# Nanobody variants against SarZ

The target is the HTH-type transcriptional regulator SarZ from Lactobacillales.

Target sequence: MTTHVHIADQLCFSTYNVNRLFNKFYQEALAPYKLTYSQYLLLTALWENDHQELRDLGEVLHLKSNTLTPLVKRMEQRGWVSRTRPDDKRRLIVNLTDKAKASEEPIHEELATCLGRRHMSYEDYQQALALNQKFIAAFNE

Starting nanobody, numbered sequentially along the chain: QLQLVESGGGLVQAGGSMRLSCAASRNIEYTAVGWHRQAPGKQRELVAKIYREEINYADSVKGRFTISRDNTKNTVYLQMNSLKVEDTAVYYCAAIAIAVGKTYWGQGTQVTVSS

Modelled complex:
Amino acid sequence: MTTHVHIADQLCFSTYNVNRLFNKFYQEALAPYKLTYSQYLLLTALWENDHQELRDLGEVLHLKSNTLTPLVKRMEQRGWVSRTRPDDKRRLIVNLTDKAKASEEPIHEELATCLGRRHMSYEDYQQALALNQKFIAAFNE
Amino acid sequence: QLQLVESGGGLVQAGGSMRLSCAASRNIEYTAVGWHRQAPGKQRELVAKIYREEINYADSVKGRFTISRDNTKNTVYLQMNSLKVEDTAVYYCAAIAIAVGKTYWGQGTQVTVSS
């Protein structure tokens, strides 16, 4: 019996390739806003819950502080967020600006339009998401 | 934030017709929109869904209900014909923004079919 290993048949490579293509998709869709995917994810976390501690954002986004701190600084410089230290000087709060709040719906509409031009059925999207959730749970034990 | 407002519900005799409207606050052309219903004491169930050219119906309403979309008005419709008493429920519009991972719900509109 001869066993062949083809890269196209490996689930890990398929997942890697899908992730690469999604990153490219987001880069193209977010270009009018000059946002990277990571920056968009930060905004998404804040659009859900504004005024979050930097630490909590790191946990939500699965980002370490050496990645998150420069990301937030760049976004503050471009007027997307602000950083404040309330009464607890050791806690840093990240807040949406008016620009960021006003941008949520236009960005969501742009993403929906860009995704809608791809020929992926709603059912296929749901099945892929469900399978991804199972793999995430299995690999986190 | 995407807002959905249902209208068109009310009282209708069995065998009659009714059209529900779901007006969205922004463009929903590339958003999956569905009608769900919940009868008293029952679980909420999908009735009809539209995403681009893809349309799906629950078996219980096939041939009687028609979902459609008018993108110029950001509105999705559910045309309900040959209504039965068992169609009595609160009907909810739901929009699923696939690219964002959010589901938006309307407040619901009551449909009552009398015998």
């Amino acid at each position: 019996m001869t066993t062949h290993v083809h890269i196209a048949d490996q689930l890990c490579f398929s997942t890697y390739n899908v992730n690469r293509l999604f990153n490219k998709f987001y880069q193209e869709a977010l270009a009018p806003y000059k946002l990277t995917y990571s920056q968009y994810l930060l905004l998404t976390a804040l659009w859900e819950n504004d005024h979050q501690e930097l630490r909590d954002l790191g946990e939500v986004l699965h980002l370490k502080s050496n990645t998150l701190t420069p990301l937030v600084k760049r976004m503050e410089q471009r007027g997307w967020v602000s950083r404040t230290r309330p009464d607890d000087k050791r806690r840093l709060i990240v807040n949406l600006t008016d620009k960021a709040k006003a941008s949520e719906e236009p960005i969501h509409e742009e993403l929906a339009t860009c995704l809608g031009r791809r020929h992926m059925s709603y059912e296929d999207y749901q099945q892929a998401l469900a399978l991804n959730q199972k793999f995430i749970a299995a690999f986190n034990e | 934030q995407l807002q959905l407002v249902e209208s068109g519900g009310g009282l209708v005799q069995a065998g009659g017709s009714m059209r529900l409207s779901c007006a969205a606050s922004r463009n929903i052309e590339y958003t999956a929109v569905g009608w769900h219903r919940q009868a008293p004491g029952k679980q909420r169930e999908l009735v009809a869904k539209i995403y681009r050219e893809e349309i799906n119906y629950a078996d219980s309403v096939k041939g009687r209900f028609t979902i459609s979309r008018d993108n110029t008005k950001n509105t999705v419709y559910l045309q309900m014909n040959s209504l039965k008493v068992e169609d009595t429920a609160v009907y909810y519009c739901a929009a699923i923004a696939i690219a964002v991972g959010k589901t938006y719900w309307g407040q619901g509109t009551q449909v009552t079919v009398s015998s």

All structures and outcomes here are computed predictions, not measurements.

## 1. Y51I

Claim: the CDR2 mutant Y51I binds better than the starting nanobody. Agree or disagree?

Result: Disagree; it is predicted to bind worse. Binder Tyr51 rests against target Tyr122, a pairing of aromatic rings that isoleucine cannot reproduce. The mutant cannot be placed reliably on the target, so this explanation is tentative.

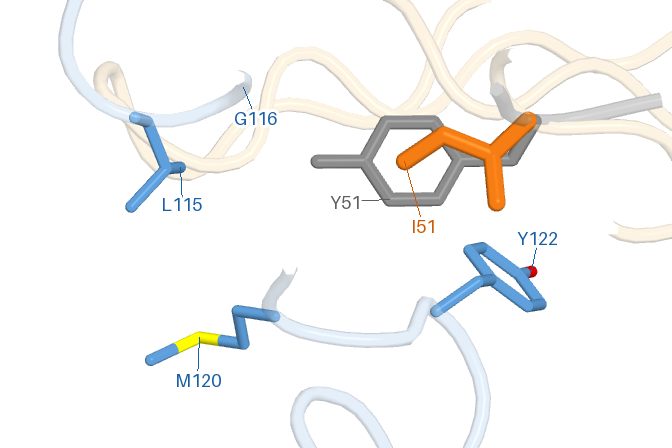
Y51I near target Leu115, Gly116 and Tyr122, with the old side chain gray, the new one orange and target residues blue. Each close-up shows one of several predicted models, with close polar atoms joined by dashes; the description keeps to bonds found in a majority of the models.

## 2. I96L

Is I96L, in CDR3, tolerated without loss of affinity?

Result: No, predicted affinity falls, and the starting design remains the parent sequence. Binder Ile96 also touches target Tyr122. Leucine is similarly hydrophobic but branches differently, so shape may matter, though the modelled complex is too uncertain to tell.

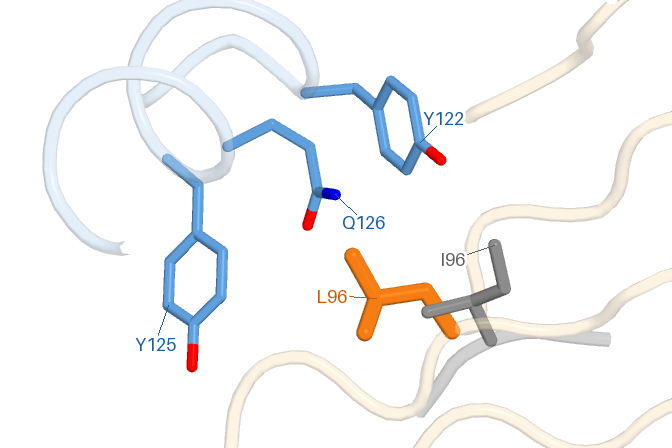
I96L near target Tyr122, Tyr125 and Gln126.

## 3. I98L

What does I98L, in CDR3, do to target engagement?

Result: Stronger engagement is predicted, and I98L is carried forward. Both residues nestle against target Leu115, Tyr122 and Tyr125, with a backbone hydrogen bond to Tyr125. Leucine may fit this hydrophobic patch better, but the contacts do not explain the gain.

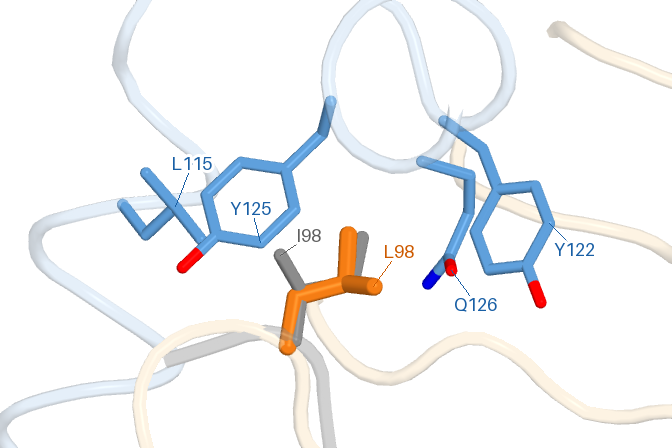
I98L beside target Leu115, Tyr122 and Tyr125.

## 4. A99P

How is binding affected by A99P, in CDR3?

Result: Positively, in the prediction, and A99P joins the parent sequence. Proline keeps alanine's contacts with target Leu111 and Leu115, and trades a backbone hydrogen bond to target Tyr26 for packing against it. Binder Lys102 and Tyr104 gain contacts with target Glu105, while binder Ile96 and Leu98 give up interactions. The benefit may come from the loop settling differently.

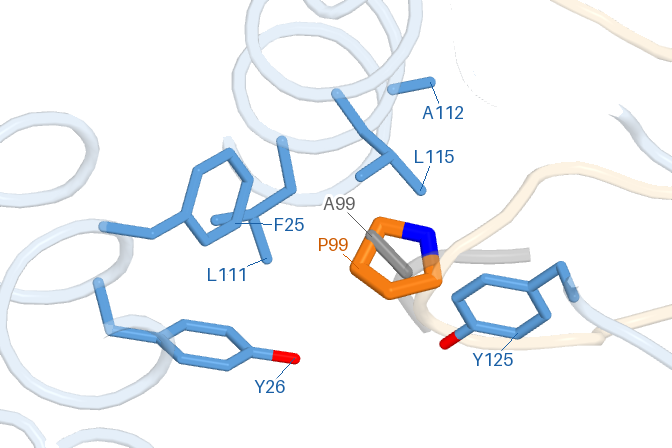
A99P beside target Tyr26, Leu111 and Leu115.

## 5. P99N

Up, down or flat: where does binding go after P99N?

Result: Predicted binding goes sharply down, so proline stays. Asparagine hydrogen-bonds to the backbone of target His108 and touches Leu111 and Ala112, but loses Tyr26 and Leu115. A polar amide probably suits this nonpolar site poorly.

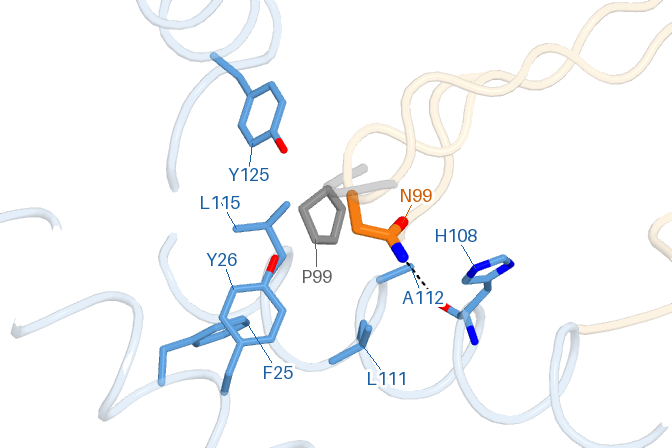
P99N near target Tyr26, His108, Leu111 and Leu115.

## 6. L98K

Claim: the L98K mutant binds better than the parent sequence. Agree or disagree?

Result: Disagree; it is predicted to bind far worse, and leucine is retained. Binder Leu98 lies against target Tyr122 and Tyr125. No dependable arrangement emerges for the mutant, but burying lysine's charge beside those rings would likely be costly.

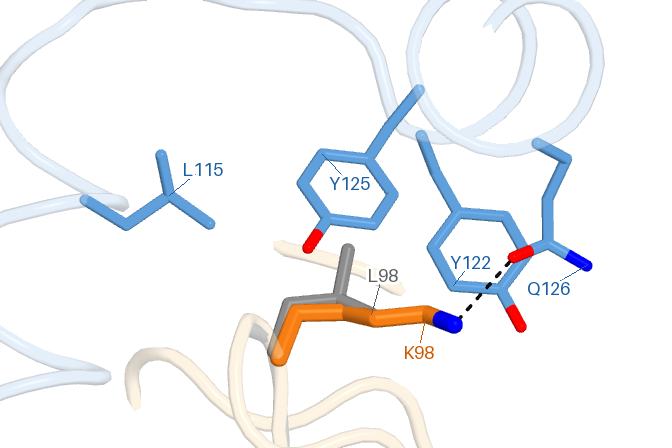
L98K near target Leu115, Tyr122 and Tyr125.

## 7. T31Y

Can CDR1 accept T31Y without losing affinity?

Result: Yes, and predicted affinity even improves, so T31Y is kept. Binder Thr31 has no consistent contact, whereas tyrosine reaches target Ala112. Binder Tyr30 and Ala97 also close in on that alanine, suggesting that the larger side chain helps cover this part of the helix.

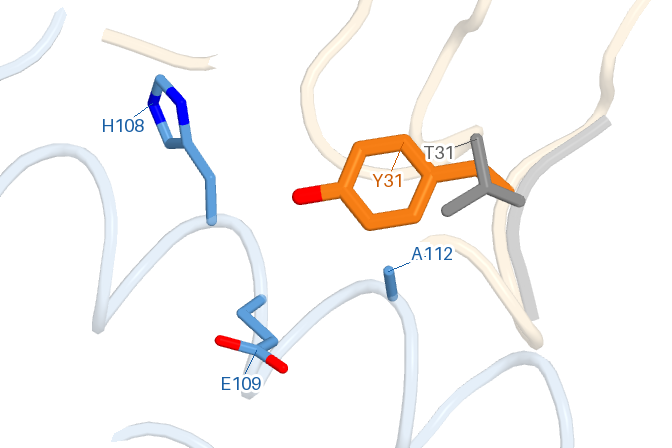
T31Y beside target His108, Glu109 and Ala112.

## 8. P99A

What consequence do you expect from P99A for target engagement?

Result: Essentially no change is predicted, and the parent sequence keeps proline. Alanine preserves the contacts with target Phe25, Tyr26, Leu111 and Leu115 and the backbone hydrogen bond to Tyr26, though it loses Ala112. With binder Tyr31 present, either compact nonpolar residue seems sufficient, so proline's earlier advantage may depend on context.

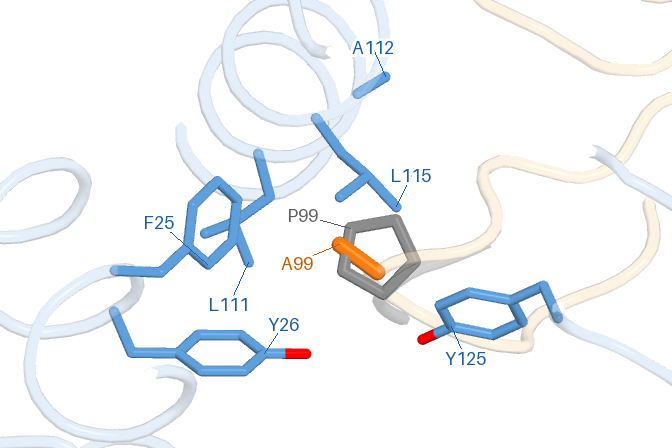
P99A beside target Phe25, Tyr26, Leu111 and Leu115.

## 9. Y30S

How does binding respond to Y30S, in CDR1?

Result: Very negatively, by prediction, so tyrosine stays. Binder Tyr30 spans target Ala112, Thr113 and Gly116. Serine still touches Ala112 and hydrogen-bonds to Thr113, but no longer reaches Gly116. The new bond apparently cannot make up for a broad ring lying along the helix.

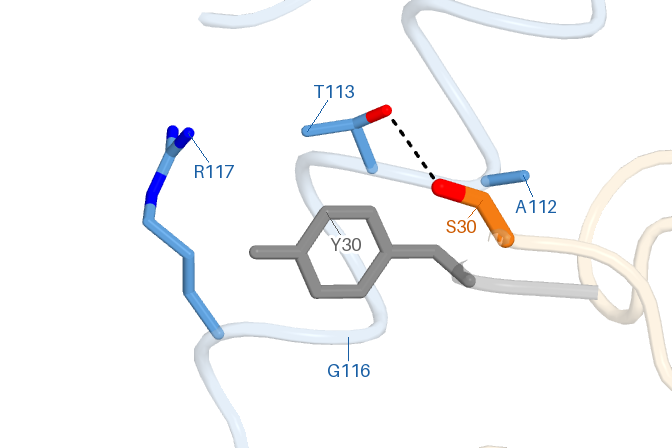
Y30S beside target Ala112, Thr113 and Gly116.

## 10. Y104N

Is binding up, down or flat after Y104N, in CDR3?

Result: About flat, as computed, and the replacement is not adopted. Binder Tyr104 leans on target Glu105 and hydrogen-bonds to it and to His108, while asparagine makes no lasting contact. These bonds may add little because water can satisfy the same polar groups.

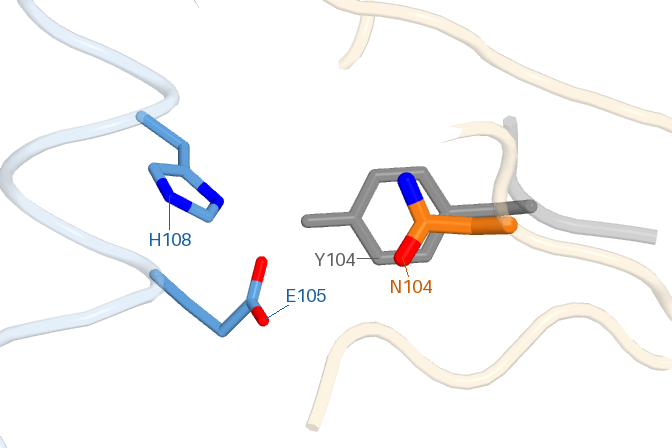
Y104N near target Glu105 and His108.

## 11. R52L

Claim: the CDR2 mutant R52L binds better than the parent sequence. Agree or disagree?

Result: Agree, it is predicted to bind better, and R52L is carried forward. Binder Arg52 sits against target Gly116 and hydrogen-bonds to its backbone; leucine keeps only the packing. It may cover the glycine without the cost of stripping water from a charged group.

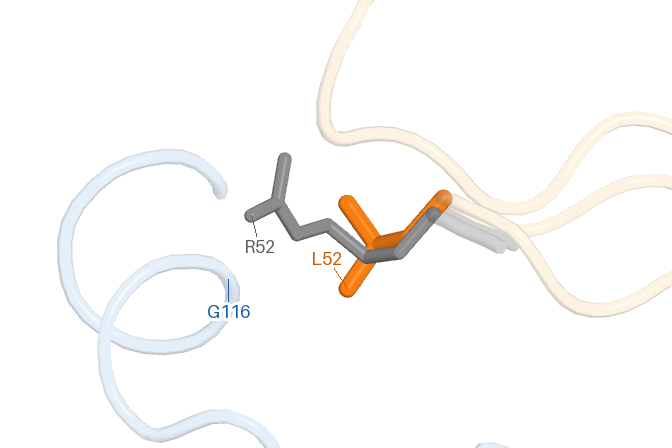
R52L beside target Gly116.

## 12. V100L

Is V100L, in CDR3, tolerated with affinity intact?

Result: No, modelled affinity drops, and valine remains. Binder Val100 touches target His108 and Leu111, whereas leucine touches His108 and Tyr40. Neighbouring binder Pro99 also loses target Phe25 and Tyr26, suggesting that the extra bulk nudges the loop out of position.

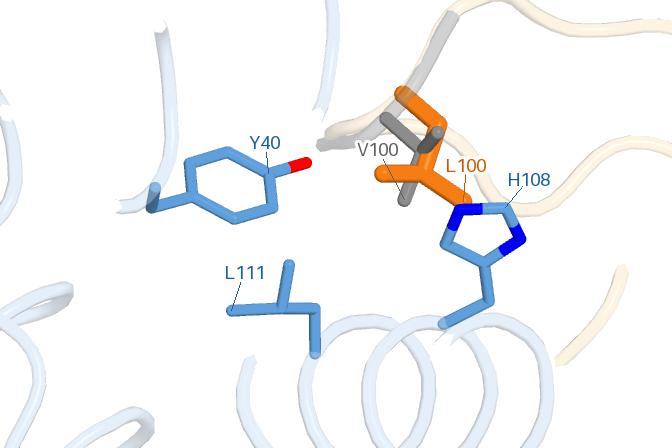
V100L beside target Tyr40, His108 and Leu111.

## 13. L98R

What happens to target engagement with L98R?

Result: Much weaker engagement is expected, so the parent sequence stands. Arginine keeps leucine's contacts with target Leu115, Tyr122 and Tyr125 and adds hydrogen bonds to the backbone of Met120 and Ser121. However, binder Pro99 parts from target Phe25 and Tyr26. That loss, together with a charge in a hydrophobic patch, probably outweighs the new bonds.

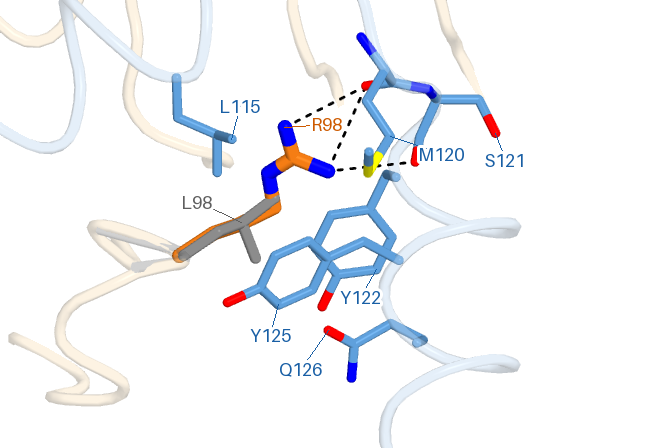
L98R beside target Met120, Ser121, Tyr122 and Tyr125.

## 14. Y51L

How is binding affected by Y51L?

Result: Negatively, with a large predicted loss, so binder Tyr51 is retained. Leucine still touches target Tyr122, but binder Arg26 loses target Pro106, and binder Asn27 and Tyr31 lose hydrogen bonds to target Glu109. The aromatic ring may help orient the whole nanobody.

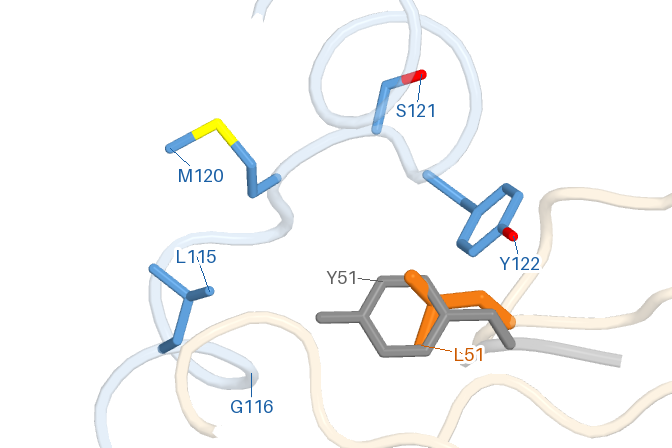
Y51L near target Leu115, Ser121 and Tyr122.

## 15. L98Y

Up, down or flat: what does binding do after L98Y?

Result: It is predicted to go far down, and leucine stays. Both residues contact target Leu115, Tyr122 and Tyr125 and make the backbone hydrogen bond to Tyr125, so the contacts leave the drop unexplained. Tyrosine may be too bulky for the site.

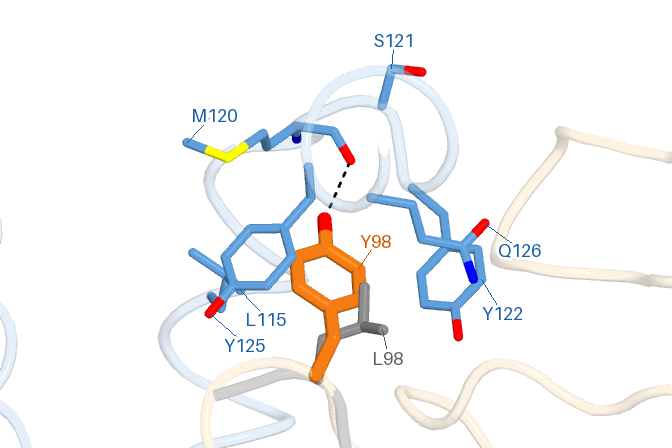
L98Y beside target Leu115, Tyr122 and Tyr125.

## 16. Y51N

Claim: the Y51N mutant binds better than the parent sequence. Agree or disagree?

Result: Disagree; predicted binding is far worse, and the replacement is dropped. Asparagine exchanges packing against target Tyr122 for a hydrogen bond to its backbone, and binder Asn27 loses its bond to target Glu109. As with isoleucine and leucine, the missing aromatic ring is a plausible cause.

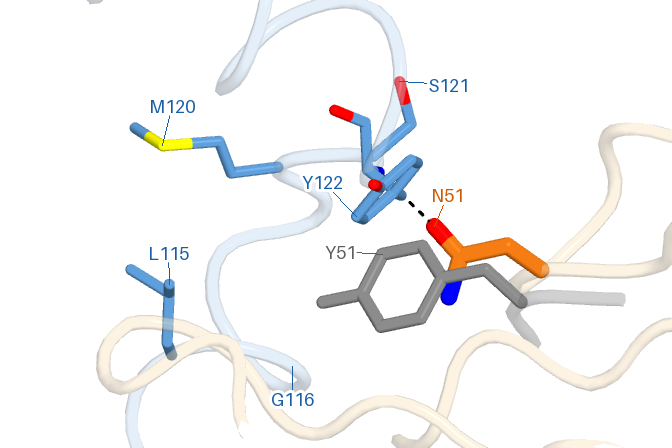
Y51N near target Leu115, Ser121 and Tyr122.

## What does SarZ want from a binder?

The best design overall is T31Y/R52L/I98L/A99P, which has a confidently modelled interface and is predicted to bind far better than the start.

Final sequence: QLQLVESGGGLVQAGGSMRLSCAASRNIEYYAVGWHRQAPGKQRELVAKIYLEEINYADSVKGRFTISRDNTKNTVYLQMNSLKVEDTAVYYCAAIALPVGKTYWGQGTQVTVSS

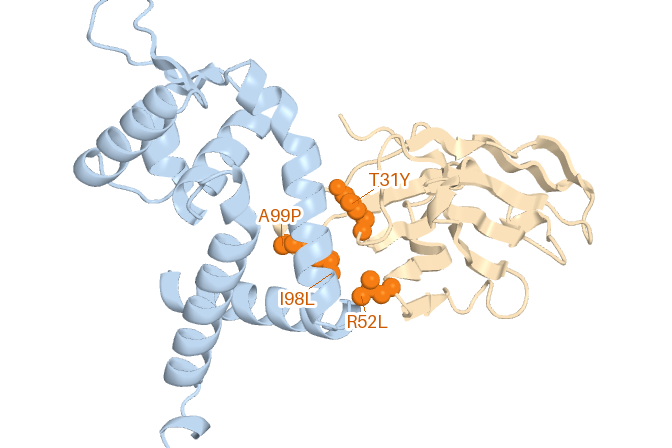
The final complex, with the target pale blue, the binder pale orange and the T31Y/R52L/I98L/A99P side chains as orange spheres.

The predictions favor closely fitted nonpolar residues in the binder's CDR3. Leucine at 98 meets target Leu115, Tyr122 and Tyr125; proline or alanine at 99 meets target Phe25, Tyr26 and Leu111; and valine at 100 meets target His108 and Leu111. Isoleucine is preferred to leucine at binder position 96.

In the other loops, they favor binder Tyr30 and Tyr31 over the helix around target Ala112, binder Tyr51 against target Tyr122, and binder Leu52 over target Gly116. Binder Tyr104 appears to matter less.

The changes to avoid in the binder are a positive charge or a large ring at 98, a polar amide at 99, extra bulk at 100, and loss of the ring at 30 or 51. Across these mutants, the predictions favor well-fitted packing over added hydrogen bonds.